The target is a glutaredoxin from Candidatus Marinimicrobia: MKEGLKREQNTKIDVKLFVTNLCPQCVIAIDRIDRIARNNKQIDVEIVNVSNGSAGAQQFEKLTDTPYFLIQEKYVVPGTSSENYILNALKTAGAIV

The starting binder is a nanobody of 125 residues, numbered sequentially along the chain: QVQLVETGGGLVQAGGSLRLSCAASGRDFSGYSMAWFRQAPGTEREFVALIIFDRLIRYADSVKGRFVISRDNDKNMAYLQMNSLKSEDTAIYYCGATKRLRGGDYEDPGNFDYWGQGTQVTVSS

Predicted starting complex, target first:
């Protein structure tokens, strides 16, 4: 095996949760994805603050109203979605069984 | 990138209280989740408390009911209020920062990208 060859051996699921300050719905979304991630170790969640003036607002184009999830850089799910809906979206992305 | 500096450590008698502060410098403090870990000699760094984003809080079982984590985003500060201190709380306390909730495993210090230098807490009986 070549030592320098990095093979993607995991099926880590990239989830970004886009939030803003002073956002009660964002807190609910964080709690839901946190609960899902505790039960699904392959999920890697990044919380991205896109409030005005933040690094996140400069780095990421806003796709829809916050809060929202971006799964595998492709699937957009409203942050107000139920926990079951979020789970089904992750299954559809091929991420969990 | 963020730099972290802990203060507030010291010597205290059992049953006493201390408040640790973590001053953050750098951009985008409010976007980080902040945690406290501790390390006694001869042990691995142990999870103490986490504040996810601005209000979701997790504690290690050993400190629940005695310690309170909080943050002030206007001042770029995180805090750990430690009450009812015990000799087993003696350790170097580190604050850490991350934007990721990897698998929900907050107890793994490998989930944290930035660390302070630590502040010593010594609880005498």

The site on the target spans a helix, carrying hydrophobic V27 and I30 and charged D31, D34 and R38, and a strand running from D44 to N49, with V19 and the loop that follows it at one side. The binder's CDR3 pairs with the strand through backbone hydrogen bonds, CDR2 lies against the helix and V19, and CDR1 reaches N49, A55 and Q58.

All structures and binding effects described here are computed, and none is measured. Each variant is made from, and compared with, the best design so far, called the baseline.

The first change is R58→Y in CDR2. Binder R58 forms salt bridges with target D31 and D34, though it also lies near the like-charged R38. The variant scores below the baseline, and its placement on the target is uncertain. A neutral tyrosine probably cannot replace the attraction to the aspartates.

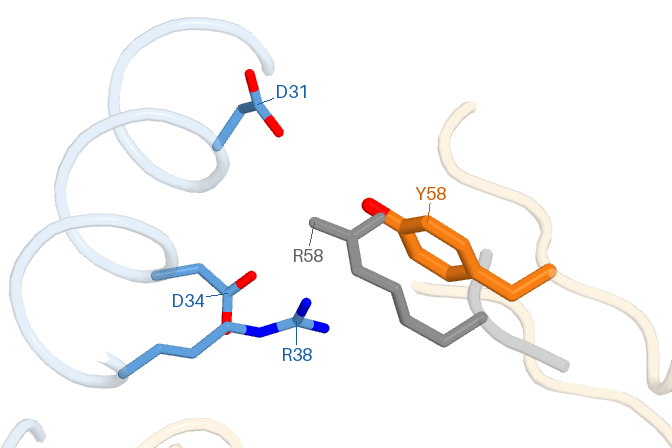
R58→Y beside target D31, D34 and R38, with the old side chain gray, the new one orange and target residues blue. Dashes in these pictures mark polar contacts in a single prediction; the text goes by what most predictions agree on, which may be fewer bonds.

D54→E lengthens a CDR2 side chain that only grazes target V27. The score is essentially unchanged. The glutamate hydrogen bonds to the backbone of target L22, but this brings no clear gain, so D54 stays.

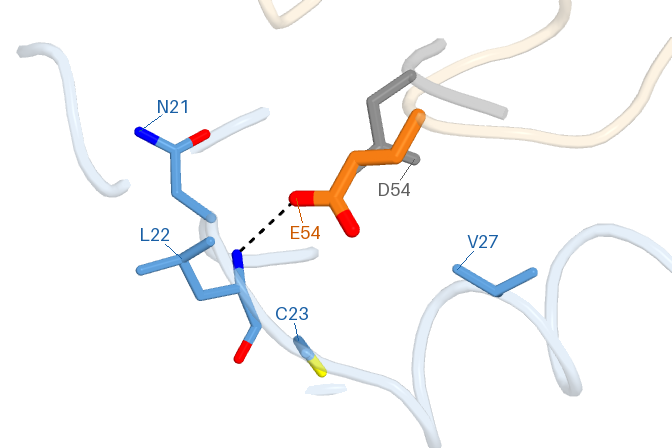
D54→E with target N21, L22, C23 and V27.

R100→Y and G104→A are made together in CDR3. R100 lies against target D44 and E46 and forms salt bridges with both, while G104 brushes A37, R38 and K41. The modelled interaction gets much weaker, and no reliable binding position emerges. Lost charge pairing is a plausible cause, though this variant cannot separate the two changes.

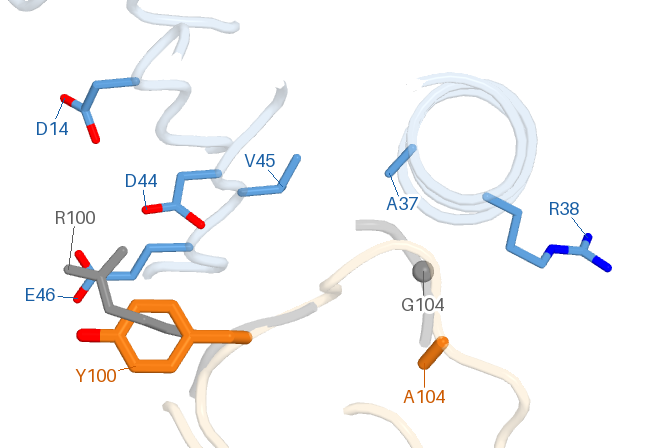
R100→Y and G104→A near target A37, R38, D44 and E46.

R58→E and R100→K alter both arginines that pair with target acids. The variant is far inferior by the score and has no dependable pose. Glutamate at 58 would face D31 and D34 with like charge and probably repel them. Lysine keeps the charge at 100, but its own effect is unknown.

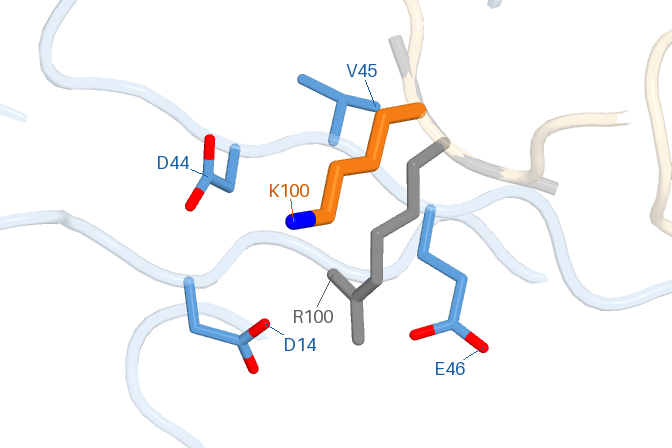
R100→K near target D14, D44, V45 and E46.

R100→Y is next made alone, removing the partner of target D44 and E46. It scores far below the baseline, again without a settled pose. The tyrosine is therefore enough to account for the earlier loss with G104→A, presumably because a neutral ring forms no salt bridges.

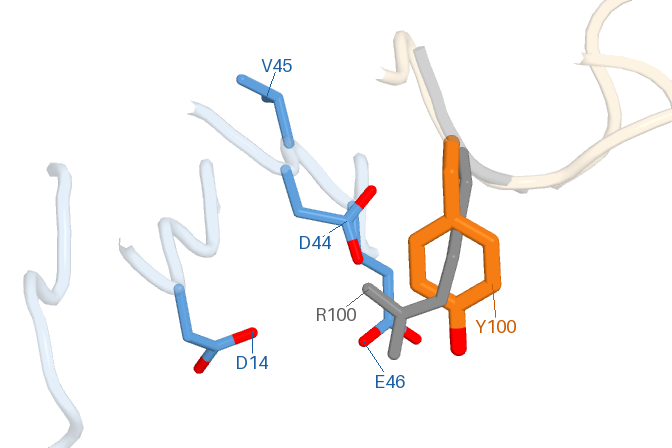
R100→Y by itself, near target D14, D44, V45 and E46.

G103→E adds a side chain where the binder's backbone hydrogen bonds to that of target I43. The modelled interaction weakens sharply, and the binder cannot be placed with confidence. A charged side chain may disturb this close backbone approach, but there are no reliable contacts to show how.

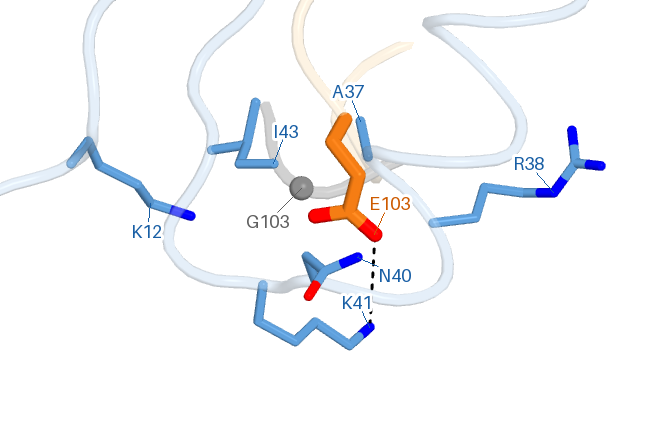
G103→E near target K12, R38, N40, K41 and I43.

L101→F is then combined with G103→E. Binder L101 rests on target I47 and shares a backbone hydrogen bond with V45, close to the G103 bond with I43. The pair is far inferior by the score, with an unresolved pose. Since G103→E does this alone, little is learned about phenylalanine.

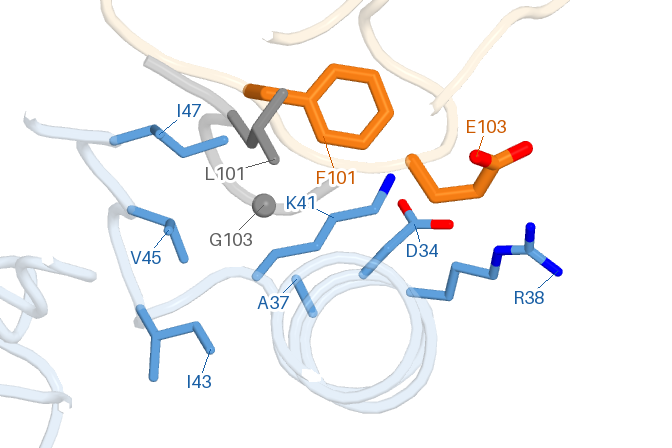
L101→F and G103→E near target D34, A37, I43, V45 and I47.

F53→P replaces the CDR2 ring that sits on target V19, I30 and N49. The score falls far below the baseline, and no trustworthy pose remains. Proline offers less hydrophobic surface and constrains the backbone, and either could be responsible.

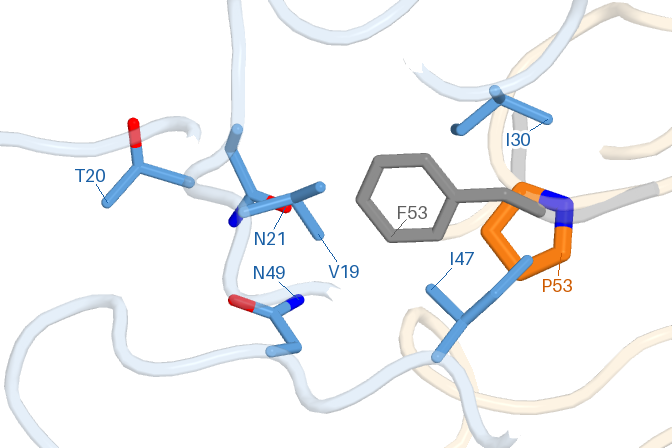
F53→P laid onto the baseline pose, with target V19, I30, I47 and N49.

R100→E reverses the charge that pairs with target D44 and E46. The modelled interaction becomes far weaker, leaving the binder's position in doubt. An acid set against acids probably turns attraction into repulsion, consistent with a preference for positive charge here.

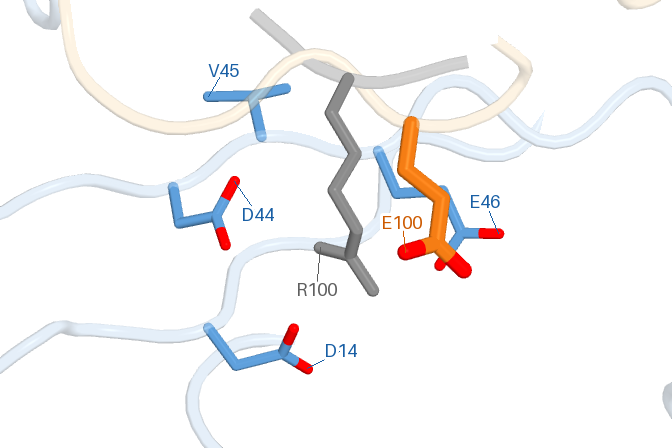
R100→E laid onto the baseline pose, near target D44, V45 and E46.

R55→L and Y106→L introduce leucines into CDR2 and CDR3. R55 lies against target V27, while Y106 presses on D34 and hydrogen bonds to it. The variant scores above the baseline, and both changes are carried forward.

In a shifted pose, L55 nestles against target V19, C23, C26 and V27, while L106 still touches D34 without the tyrosine's hydrogen bond. Binder D105 gains a salt bridge with R38, S30 loses its bond to N49, and F53 and L56 leave I30. Leucine plausibly suits the nonpolar patch better than a charged arginine does, but the credit cannot be divided between the changes.

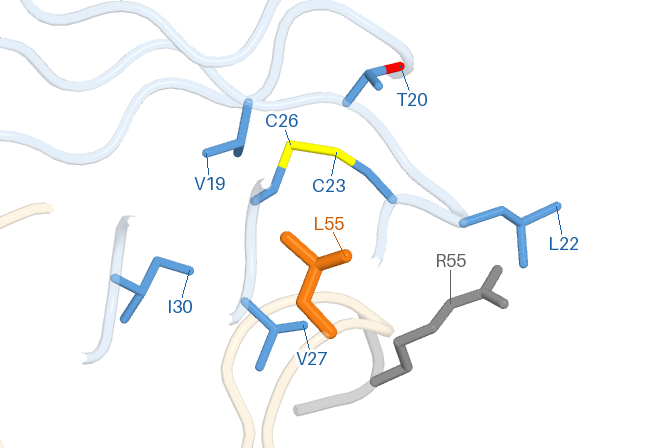
R55→L among target V19, C23, C26 and V27, with the old binder laid onto the new pose.

L101→I moves a side-chain branch closer to the backbone. In the current baseline, L101 contacts target D34 and A37 and keeps its backbone bond to V45. Isoleucine is superior by the score and joins the baseline. It retains the D34 and V45 contacts and trades A37 for I47. Elsewhere, binder D28 gains a hydrogen bond to S54, and R100 settles against D44. Beta-branched residues favor extended backbones, which may help CDR3 lie along the target strand.

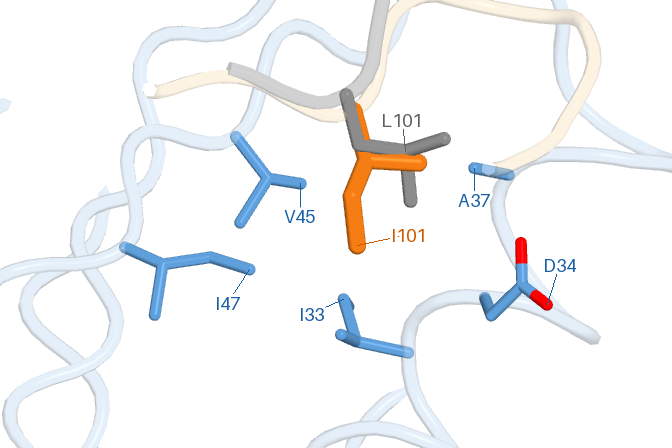
L101→I among target I33, D34, A37, V45 and I47.

G103→N alters the glycine whose backbone now hydrogen bonds to target K41 and I43. The variant scores level with the baseline and is not kept. Asparagine loses those bonds and merely skims K41, so the contacts do not explain the tolerance. Glycine is evidently not the only residue that fits, at least in this baseline.

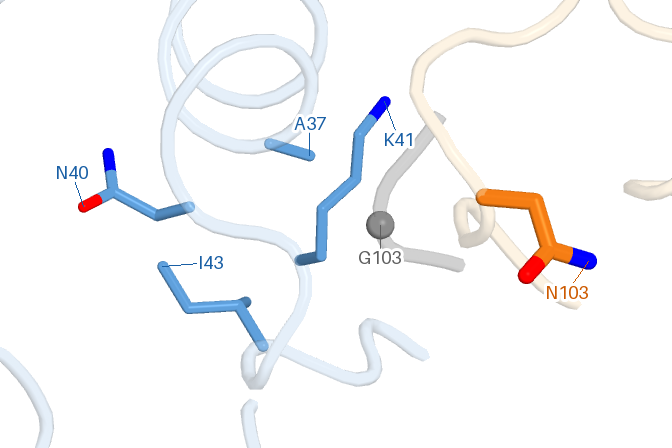
G103→N beside target A37, N40, K41 and I43.

F53→L and G104→R come together. F53 now covers target V19, I47 and N49, while G104 lightly touches A37, R38 and K41. The modelled interaction gets weaker. L53 keeps I47 and N49 but misses V19, and R104 makes only glancing contacts. Binder D28, S30 and D54 also lose contacts with S54, N52 and N21, respectively. Either reduced hydrophobic coverage or a positive charge near R38 could contribute.

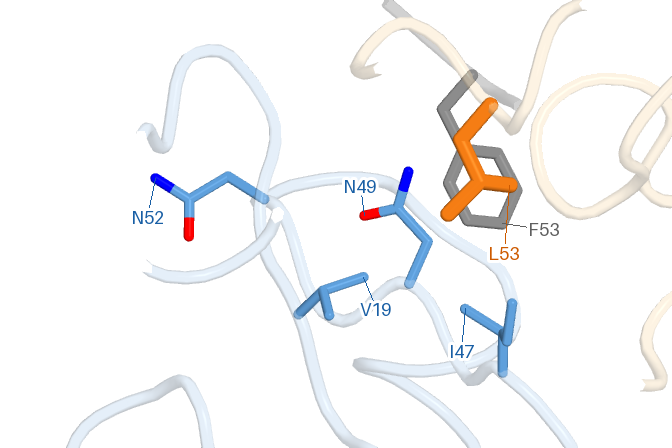
F53→L with target V19, I47, N49 and N52.

G104→S puts a small polar group on the same loosely engaged glycine. The score stays about the same, and glycine is retained. Serine only brushes target D34, A37 and R38, which suggests there is room for it but little to gain.

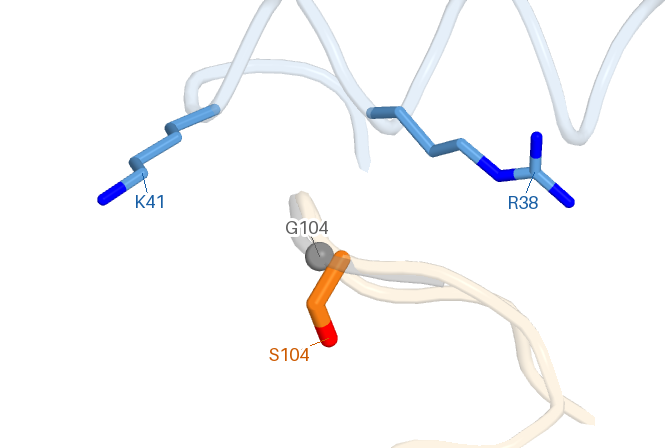
G104→S near target R38 and K41.

G31→K in CDR1 and I52→Y in CDR2 both add bulk. G31 has only faint contact with target I47 and S54, and I52 rests on I30. This variant scores far below the baseline. K31 hardly reaches Q58, Y52 lies on I47 instead of I30, and binder D28 and S30 lose their hydrogen bonds to S54 and N52. One or both larger side chains may push CDR1 out of place.

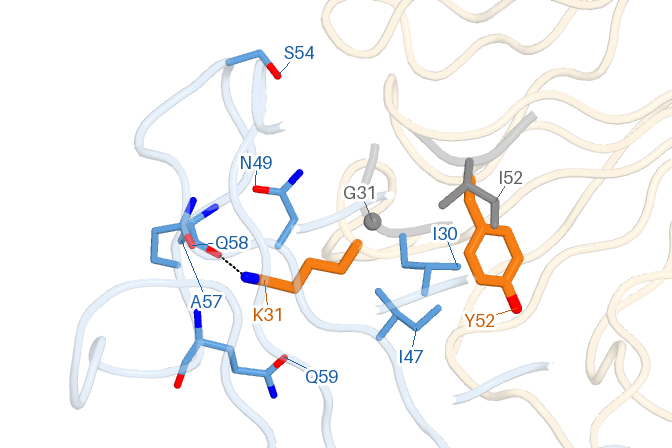
G31→K and I52→Y near target I30, I47, S54 and Q58.

R58→N and R100→V neutralize the arginines paired with target D31 and D34 and with D44 and E46. The result is inferior by the score. N58 makes no lasting contact, and V100 lies against E46 and V48. Binder G104 gains a backbone bond to D34, but the CDR1 bonds to S54 and N52 disappear. The missing salt bridges are the likely cost, in line with the earlier single changes.

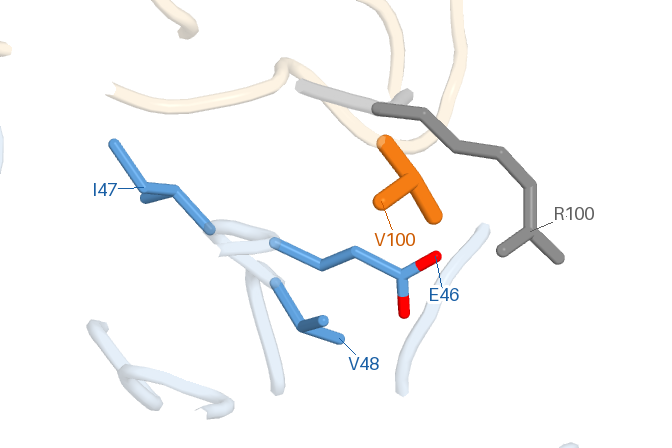
R100→V beside target E46, I47 and V48, with the old binder laid onto the new pose.

D105→G removes a CDR3 side chain that leans on target R38. The modelled interaction gets stronger, and the change is kept. G105 itself scarcely touches the helix, but binder G104 gains a backbone bond with A37 and R102 a salt bridge with D44. In exchange, R100 loses its salt bridge with E46, and I101 leaves D34. Glycine's flexibility may let the loop settle more favorably.

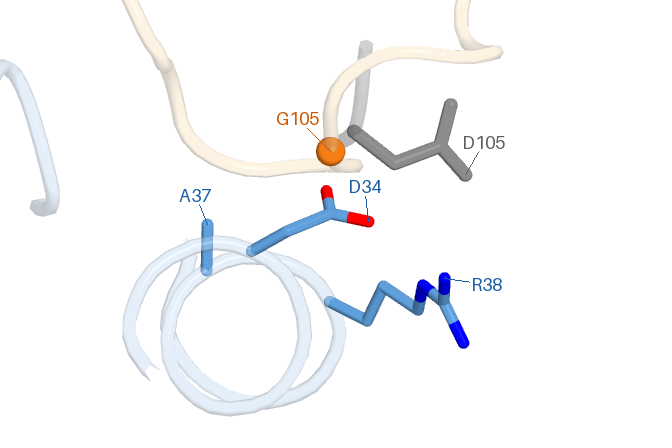
D105→G near target D34, A37 and R38.

The best design carries R55→L, L101→I, D105→G and Y106→L. It scores far above the start and has a confidently predicted interface: QVQLVETGGGLVQAGGSLRLSCAASGRDFSGYSMAWFRQAPGTEREFVALIIFDLLIRYADSVKGRFVISRDNDKNMAYLQMNSLKSEDTAIYYCGATKRIRGGGLEDPGNFDYWGQGTQVTVSS

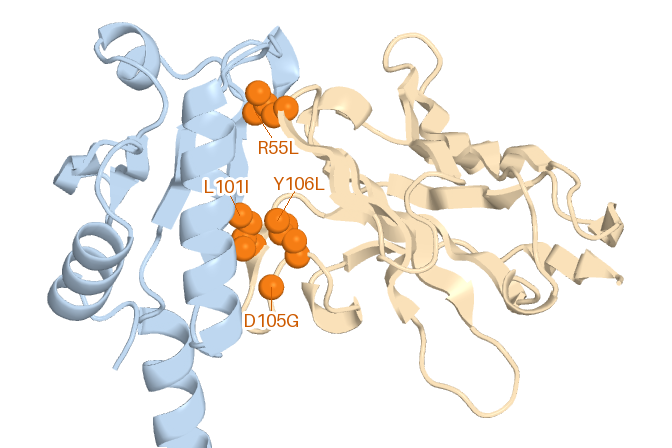
The whole final complex, with the target pale blue, the binder pale orange and the side chains that differ from the start as orange spheres.

For this target, the predictions favor positive charge facing the acidic patches, with binder R58 at D31 and D34, and R100, joined by R102, at D44. They favor hydrophobic side chains in CDR2: I52 on I30, the F53 ring over V19 and I47, and leucine at 55 against V19, C23, C26 and V27, although that leucine is tested only alongside L106.

In CDR3, the favored arrangement pairs the backbone of K99, I101 and G103 with target I47, V45 and I43, with isoleucine preferred to leucine at 101 and a flexible glycine at 105. Binder positions 54, 103 and 104 tolerate glutamate, asparagine and serine, respectively, without predicted gain. The predictions argue against removing the positive charge at 58 or 100, placing glutamate at 103 or proline at 53, and enlarging 31 and 52 together.